Biochemist: The target is a YdhG-like domain-containing protein from Cytophagales: MKATPNQKSDHVTSLLADNLEKSLYIKAEEIRQWLLDTPGISEAVKYKIPFYDFHGPLIYFNPQKDHLIIGFTKGTRIEDPFGLLIGDQKQIRHFMLDDIVDFRETLPFYIDEAIRINKILKK

The starting nanobody, numbered sequentially along its chain, is: DVQLQESGGGLVQAGGSLRLSCAASGSLSSAISVGWWRQAPGKEREFVARIRSNGDIGLADSVKGRFTISIDSAENTLALQMNRLKPEDTAVYYCFAVGKRLYWGQGTQVTVSS

Folding the sequences together gives this model.
Amino acid sequence: MKATPNQKSDHVTSLLADNLEKSLYIKAEEIRQWLLDTPGISEAVKYKIPFYDFHGPLIYFNPQKDHLIIGFTKGTRIEDPFGLLIGDQKQIRHFMLDDIVDFRETLPFYIDEAIRINKILKK
Amino acid sequence: DVQLQESGGGLVQAGGSLRLSCAASGSLSSAISVGWWRQAPGKEREFVARIRSNGDIGLADSVKGRFTISIDSAENTLALQMNRLKPEDTAVYYCFAVGKRLYWGQGTQVTVSS
Repeated sequence: MKATPNQKSDHVTSLLADNLEKSLYIKAEEIRQWLLDTPGISEAVKYKIPFYDFHGPLIYFNPQKDHLIIGFTKGTRIEDPFGLLIGDQKQIRHFMLDDIVDFRETLPFYIDEAIRINKILKK
Repeated sequence: DVQLQESGGGLVQAGGSLRLSCAASGSLSSAISVGWWRQAPGKEREFVARIRSNGDIGLADSVKGRFTISIDSAENTLALQMNRLKPEDTAVYYCFAVGKRLYWGQGTQVTVSS
């Protein structure tokens, strides 16, 4: 199925529903809606996980047994204003969705920064 | 549960300096990160500076070379030294700490006159 901007993909829905326990699924869907509210964003399954595209690769969801990882494909370009990005890869950084810090208070700033970076880098 | 209280704000002429302090009721050195954000009138809050628990410091590009962030572990206070201030630095400055939750202070006004 070809990705359509700002529309939910049935494949992404099924993948999230099949791979996340209920409480994590609810959180994933909330974040998914924030992303899809961005004009021009699209989602598709790549490498068996949801990927989000906005002027190039933006973010992916990586479901884990007891948490959800949000991957920022250009995470090294993000100033990490709350110190919550982890990892040592060349470009990718991860935000771990857990109970320690409420993602609603922090994650939107990382998403906004990722979007800004892709806007700047588009050609 | 962490309580944060900023101090040191005020009016300063462009080119001047101010030092902000943030007193905390819990250990700042054990937090995941601590730092400063600011909000100018009519604008979104913006990141200024933070320190991670491992000592890693991040500064917004707009303040690099002018602002220095530090923790005084003995006094359990977070400081922001602001040098060569510009009118664009005018904002309410908020201290934050990330521990079990994200905690914010009440804010302190910094006004830089031209």

Structural biologist: Every structure and outcome we discuss is computed, not measured.

Biochemist: The first candidate combines I32T, S33A, R52K and G99L. Binder I32 rests on target L84, S33 hydrogen-bonds to the target F82 backbone, and G99 grazes target I100 and V101. Binder R52 salt-bridges target D80, contacts G83 and hydrogen-bonds to the L85 backbone. What happens?

Structural biologist: The set is predicted to be neutral, so the parent sequence stays. Both hydrogen bonds and the L84 packing go, but K52 keeps the salt bridge.

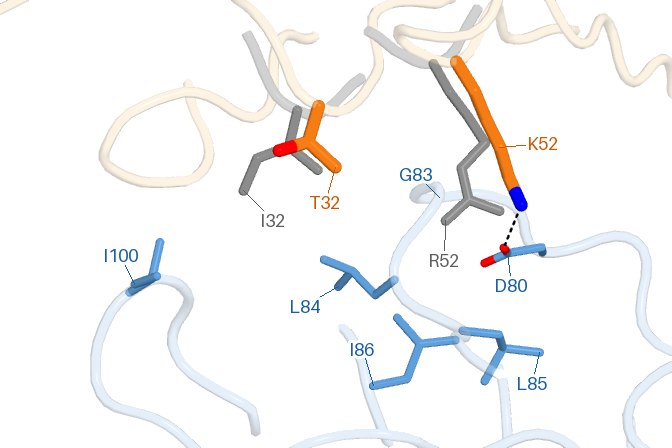
R52K and I32T near target D80, G83 and L84, with old side chains gray, new ones orange and target residues blue. The close-ups each come from a single predicted structure, whose polar contacts are dashed; the discussion ignores those that don't recur across predictions.

Biochemist: What about K100T, where the binder's CDR3 lysine brushes target I100 and V101?

Structural biologist: It is predicted to be harmless and is not kept. Threonine still brushes target I100, suggesting the long side chain adds little.

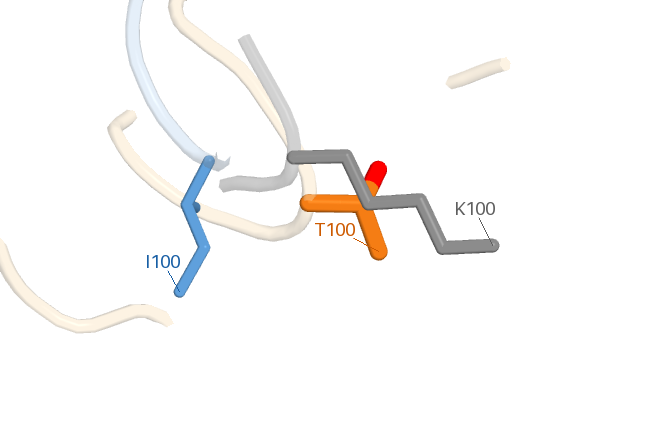
K100T beside target I100.

Biochemist: And R52M, removing the CDR2 charge that pairs with target D80?

Structural biologist: The computed effect is neutral. Methionine retains only the target G83 contact, so that salt bridge seems dispensable.

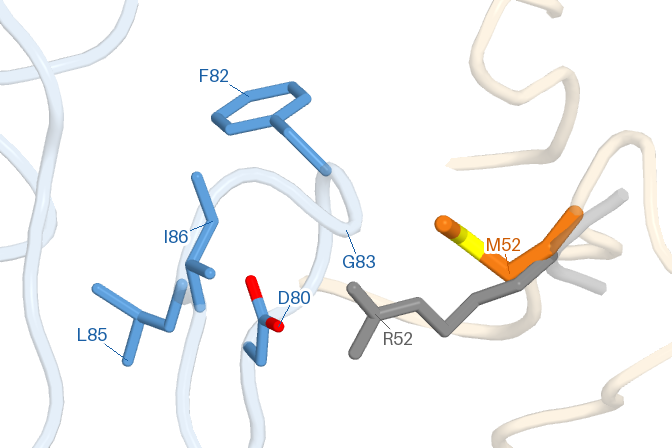
R52M near target D80, G83 and L85.

Biochemist: I32F puts a ring where CDR1 meets target L84.

Structural biologist: No real change is predicted. The ring only skims target G83, L84 and V101, while binder R50 gains a salt bridge to target D80, perhaps offsetting looser packing.

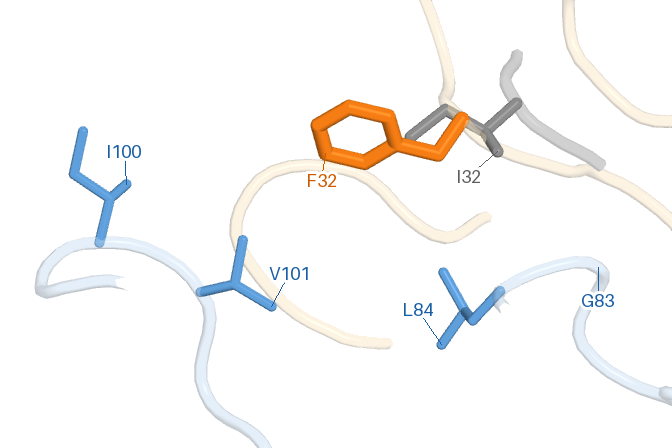
I32F among target G83, L84 and V101.

Biochemist: How does R101P fare, given that binder R101 salt-bridges target E105?

Structural biologist: It is predicted to be harmless. Proline makes no lasting contact, but binder K100 settles against target I100, which may compensate.

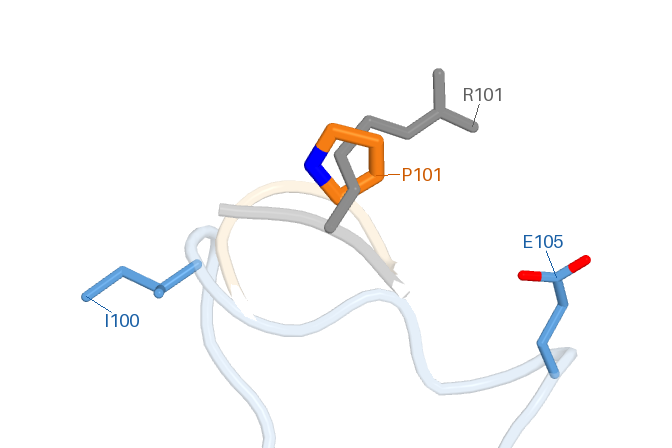
R101P near target I100 and E105.

Biochemist: L59M changes a CDR2 leucine that grazes target E79.

Structural biologist: That is computed to be neutral too. Methionine loses the contact, which probably mattered little.

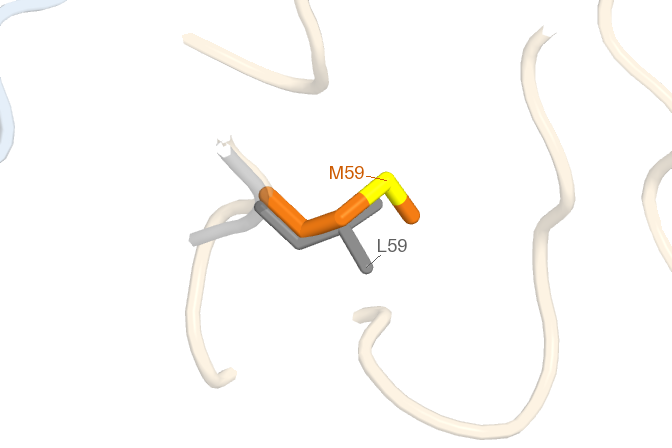
L59M, with no target residue close enough to draw.

Biochemist: Take I32N, R50K, L59R and K100W together. Binder R50 hydrogen-bonds to the target D80 backbone; the others touch target L84, E79 and the I100 region.

Structural biologist: This is predicted to be strongly deleterious, with no reliable docking. Losing the R50 bond could contribute, but the mutations cannot be separated.

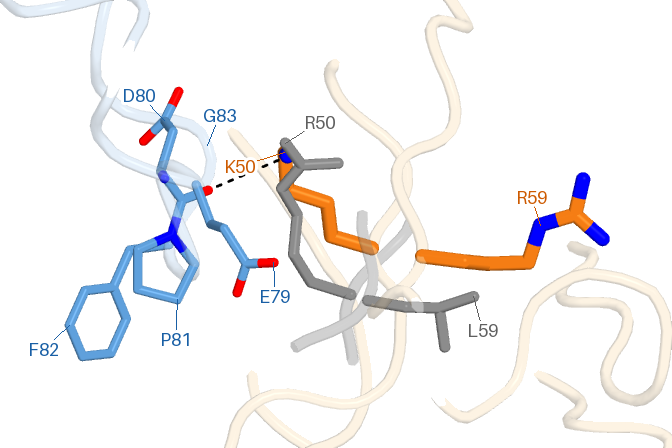
R50K and L59R near target E79, D80 and P81.

Biochemist: Next come R50D, R52W, G99I and R101Y. The binder's three arginines engage target D80 and E105, and G99 lies by target I100 and V101.

Structural biologist: The combination is computed to be highly unfavorable, again without a dependable pose. Placing aspartate near acidic target D80 while removing three positive charges plausibly hurts. The parent sequence is still the starting one.

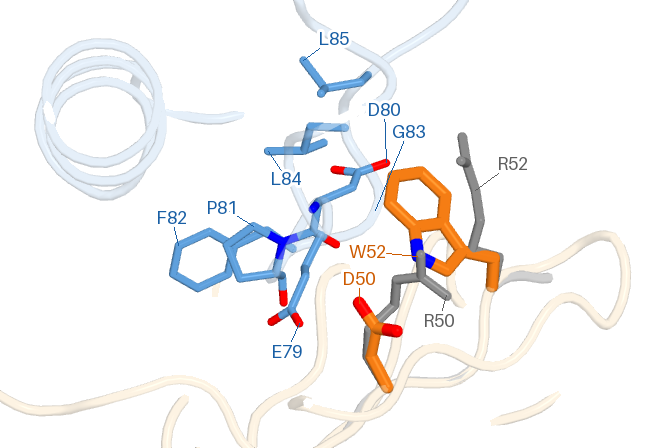
R52W and R50D, laid onto the parent pose, near target D80 and G83.

Biochemist: What if R52L alone replaces the arginine touching target D80, G83 and L85?

Structural biologist: It is predicted to be neutral. Leucine hardly reaches target D80 and G83, further evidence that this position needs no charge.

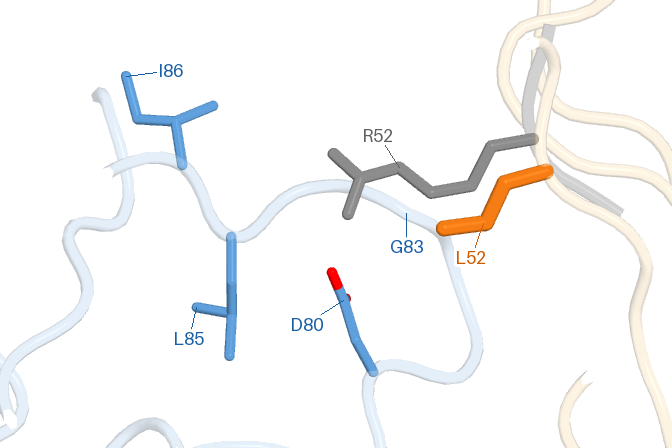
R52L near target D80, G83 and L85.

Biochemist: G58A adds a methyl group at a CDR2 position with no stable target contact.

Structural biologist: This is predicted to be beneficial and enters the parent sequence. Alanine brushes target E79, and binder R50 gains a salt bridge to target D80. Replacing flexible glycine may steady the segment beside R50.

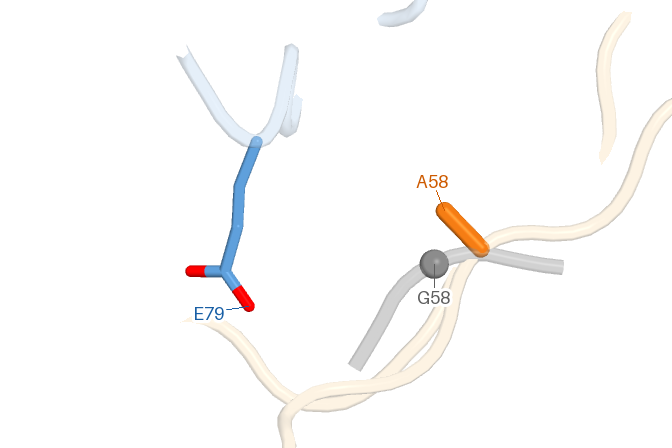
G58A beside target E79.

Biochemist: On that background, does R101V matter? It removes the bridge to target E105.

Structural biologist: It is predicted to be harmless and is not adopted. Valine merely skims target D102; as with proline, the bridge looks optional.

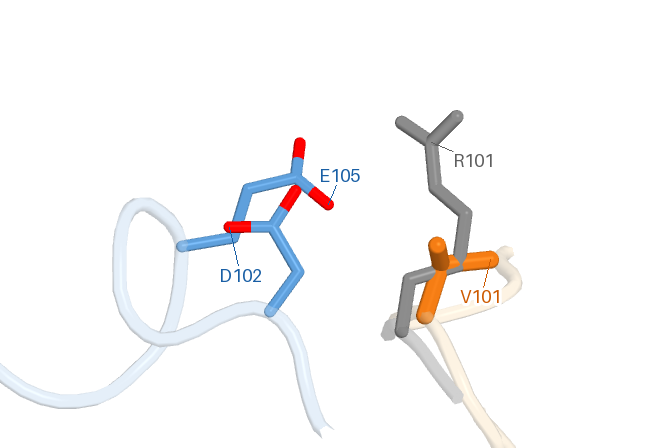
R101V near target D102 and E105.

Biochemist: F96Y adds a hydroxyl to a binder ring lying against target F82.

Structural biologist: The prediction is neutral. Tyrosine keeps that packing and hydrogen-bonds to the target P81 backbone, but binder W104 loses target F82 and binder R50 loses target G83. These changes may cancel.

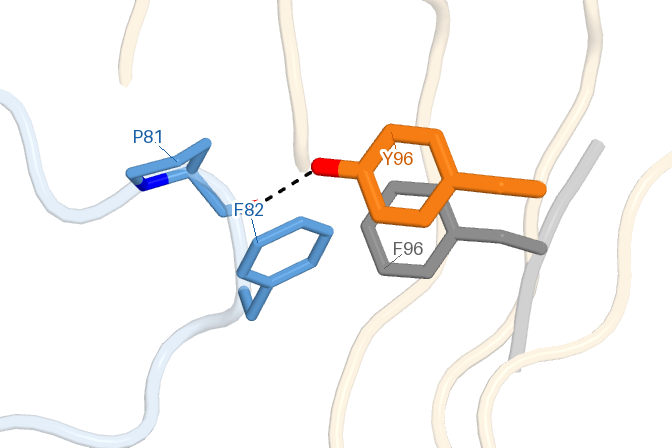
F96Y against target P81 and F82.

Biochemist: Consider G99K, where the CDR3 glycine grazes target V101.

Structural biologist: It is computed to be favorable and is carried forward. Lysine also only grazes V101, while the binder D61 backbone regains a hydrogen bond to target E79. Local contacts don't explain the gain, though positive charge may suit this acidic surface.

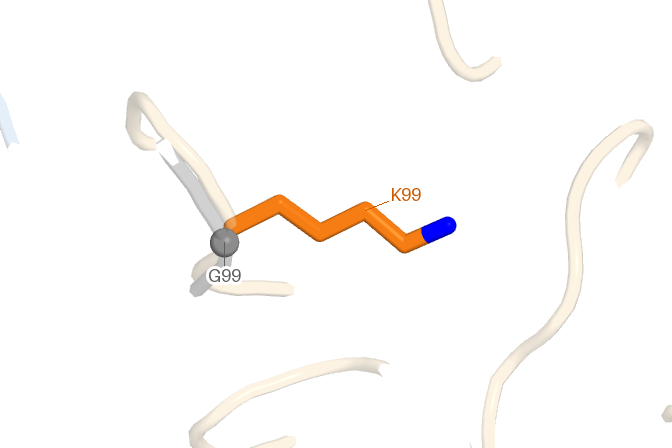
G99K, with no target residue close enough to draw.

Biochemist: Binder K100 now shares a backbone-to-backbone hydrogen bond with target D102. What does K100V do?

Structural biologist: It is predicted to be harmful and is dropped. That bond survives, but the binder L102 backbone loses one to target E105. Since threonine was tolerated earlier, polarity may help here, although the background differed.

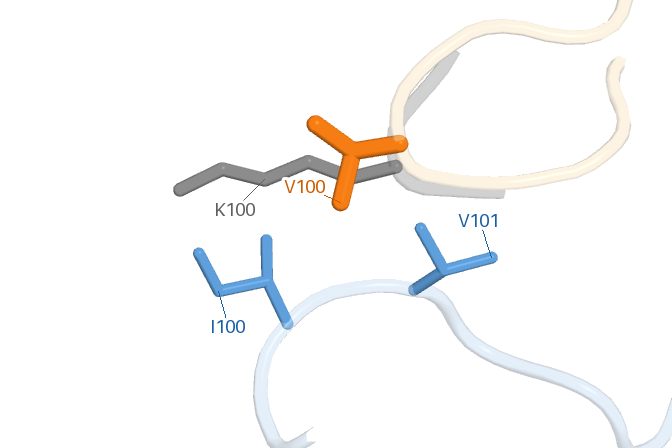
K100V near target I100 and V101.

Biochemist: Now R52I, L59D, F96M and K100T. In order, the old residues engage target D80, G83 and L85; graze E79; lie against F82; and bond to the D102 backbone.

Structural biologist: Together they are predicted to be helpful, and all four join the parent sequence. Binder I52 sits on target G83, and D59, M96 and T100 preserve their predecessors' contacts. Binder W37, R50 and D61 lose contacts with target F109, G83 and E79, respectively. The contacts don't account for the improvement, and no single mutation can be credited.

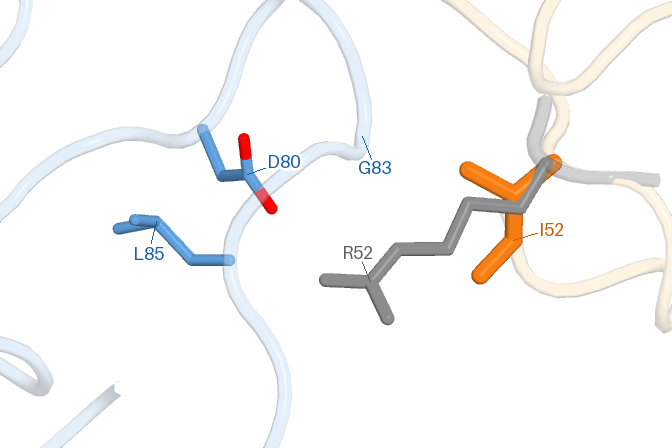
R52I near target D80, G83 and L85.

Biochemist: How about S33Y, D59N, K99L and L102N? Binder S33 bonds to the target F82 backbone, D59 and K99 brush target E79 and V101, and L102 rests on target F82 and E105.

Structural biologist: They are predicted to be severely deleterious, leaving no credible pose. Crowding at position 33 or lost hydrophobic cover at 102 could disturb the grip on target F82.

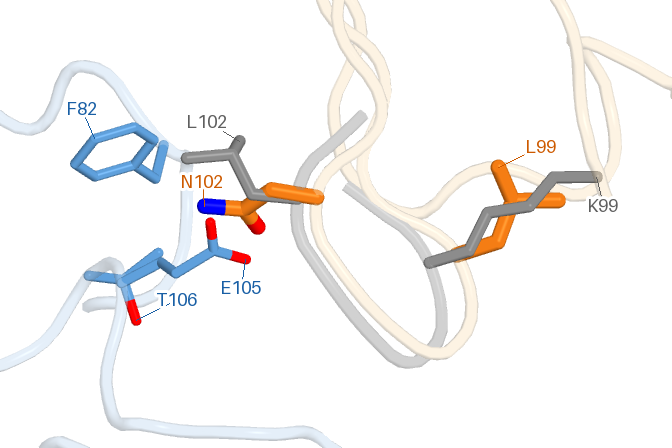
L102N and K99L, laid onto the parent pose, near target F82, E105 and T106.

Biochemist: And L102H alone, changing that leucine against target F82 and E105?

Structural biologist: It is computed to be unfavorable. The nanobody docks differently, with histidine contacting target L84 and hydrogen-bonding to its backbone. A polar ring apparently substitutes poorly for leucine beside F82.

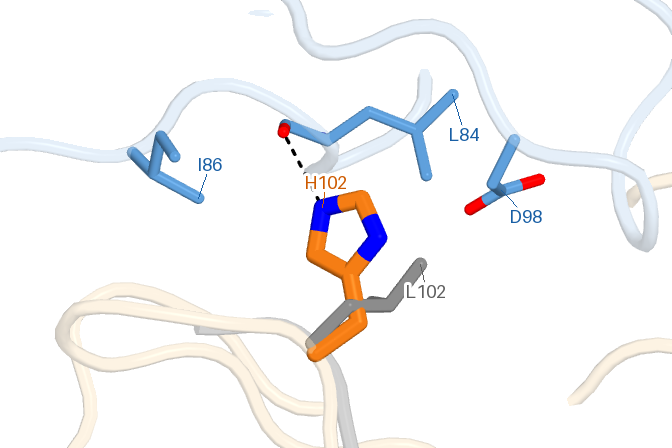
L102H near target L84, I86 and D98, with the old binder laid onto the new pose.

Biochemist: Another candidate carries I32V, D59K, V98Y and K99I. Binder I32 leans on target L84 and V101, V98 on target F82 and L84, and D59 and K99 graze target E79 and V101.

Structural biologist: This is predicted to be very harmful. Binder Y98 leaves target F82 for T106 while keeping L84, V32 packs only loosely, and K59 and I99 lose contact, though binder T100 gains target I100. Weaker packing around F82 and L84 is a plausible cause.

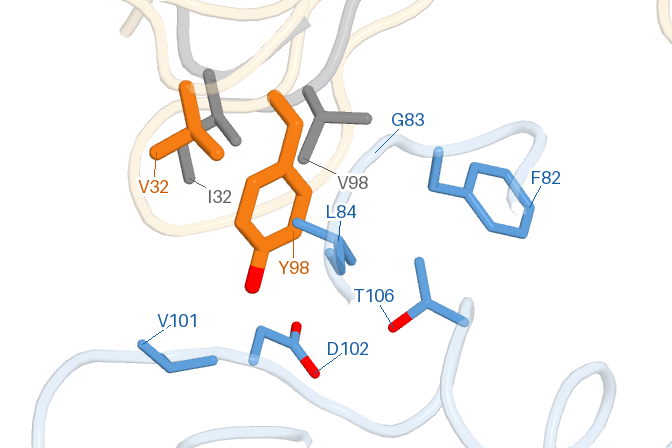
V98Y and I32V near target F82, L84 and T106.

Biochemist: L102I moves the branch point of the leucine touching target F82 and E105.

Structural biologist: It is predicted to be deleterious. Isoleucine keeps both contacts and adds target T106 and a backbone hydrogen bond to E105, while binder I32 loses target V101. Despite the added contacts, leucine's shape seems to fit better.

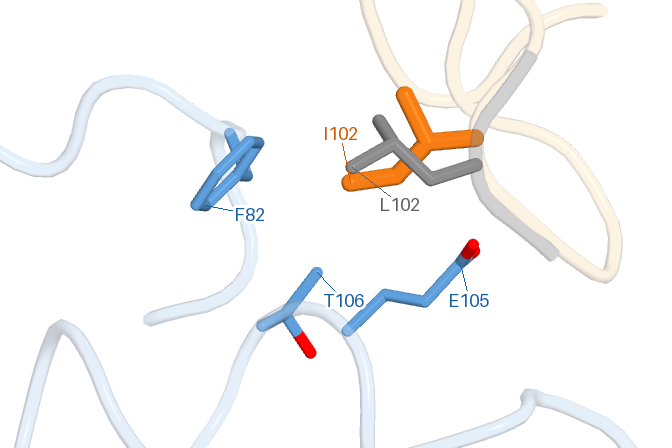
L102I against target F82, E105 and T106.

Biochemist: Which design comes out best overall?

Structural biologist: The one carrying R52I, G58A, L59D, F96M, G99K and K100T. It is predicted to be far more favorable than the start, with a confidently modelled interface: DVQLQESGGGLVQAGGSLRLSCAASGSLSSAISVGWWRQAPGKEREFVARIISNGDIADADSVKGRFTISIDSAENTLALQMNRLKPEDTAVYYCMAVKTRLYWGQGTQVTVSS

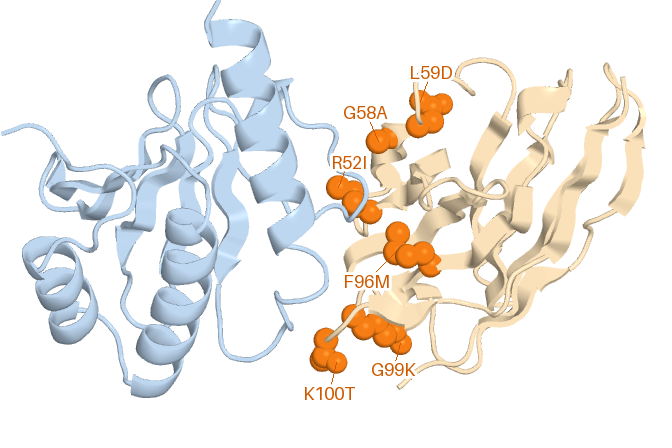
The final complex, with the target pale blue, the binder pale orange and side chains differing from the start as orange spheres.

Biochemist: So what does this target want from a binder?

Structural biologist: The predictions favor hydrophobic cover for the target loop around P81, F82 and L84. Binder W37, M96, V98 and L102 surround target F82, binder F47 lies on target E79 and P81, and binder I32 meets target L84 and V101. Polar contacts come from binder S33 to the target F82 backbone, R50 to target D80, and the T100 backbone to target D102.

They also favor alanine at binder position 58, lysine at 99, a polar residue at 100 and leucine at 102, whereas the arginines at 52 and 101 appear replaceable. They argue against valine at 100 and histidine or isoleucine at 102. Replacing R50 or putting tyrosine at 33 or 98 also looks risky, though those mutations appear only in combinations.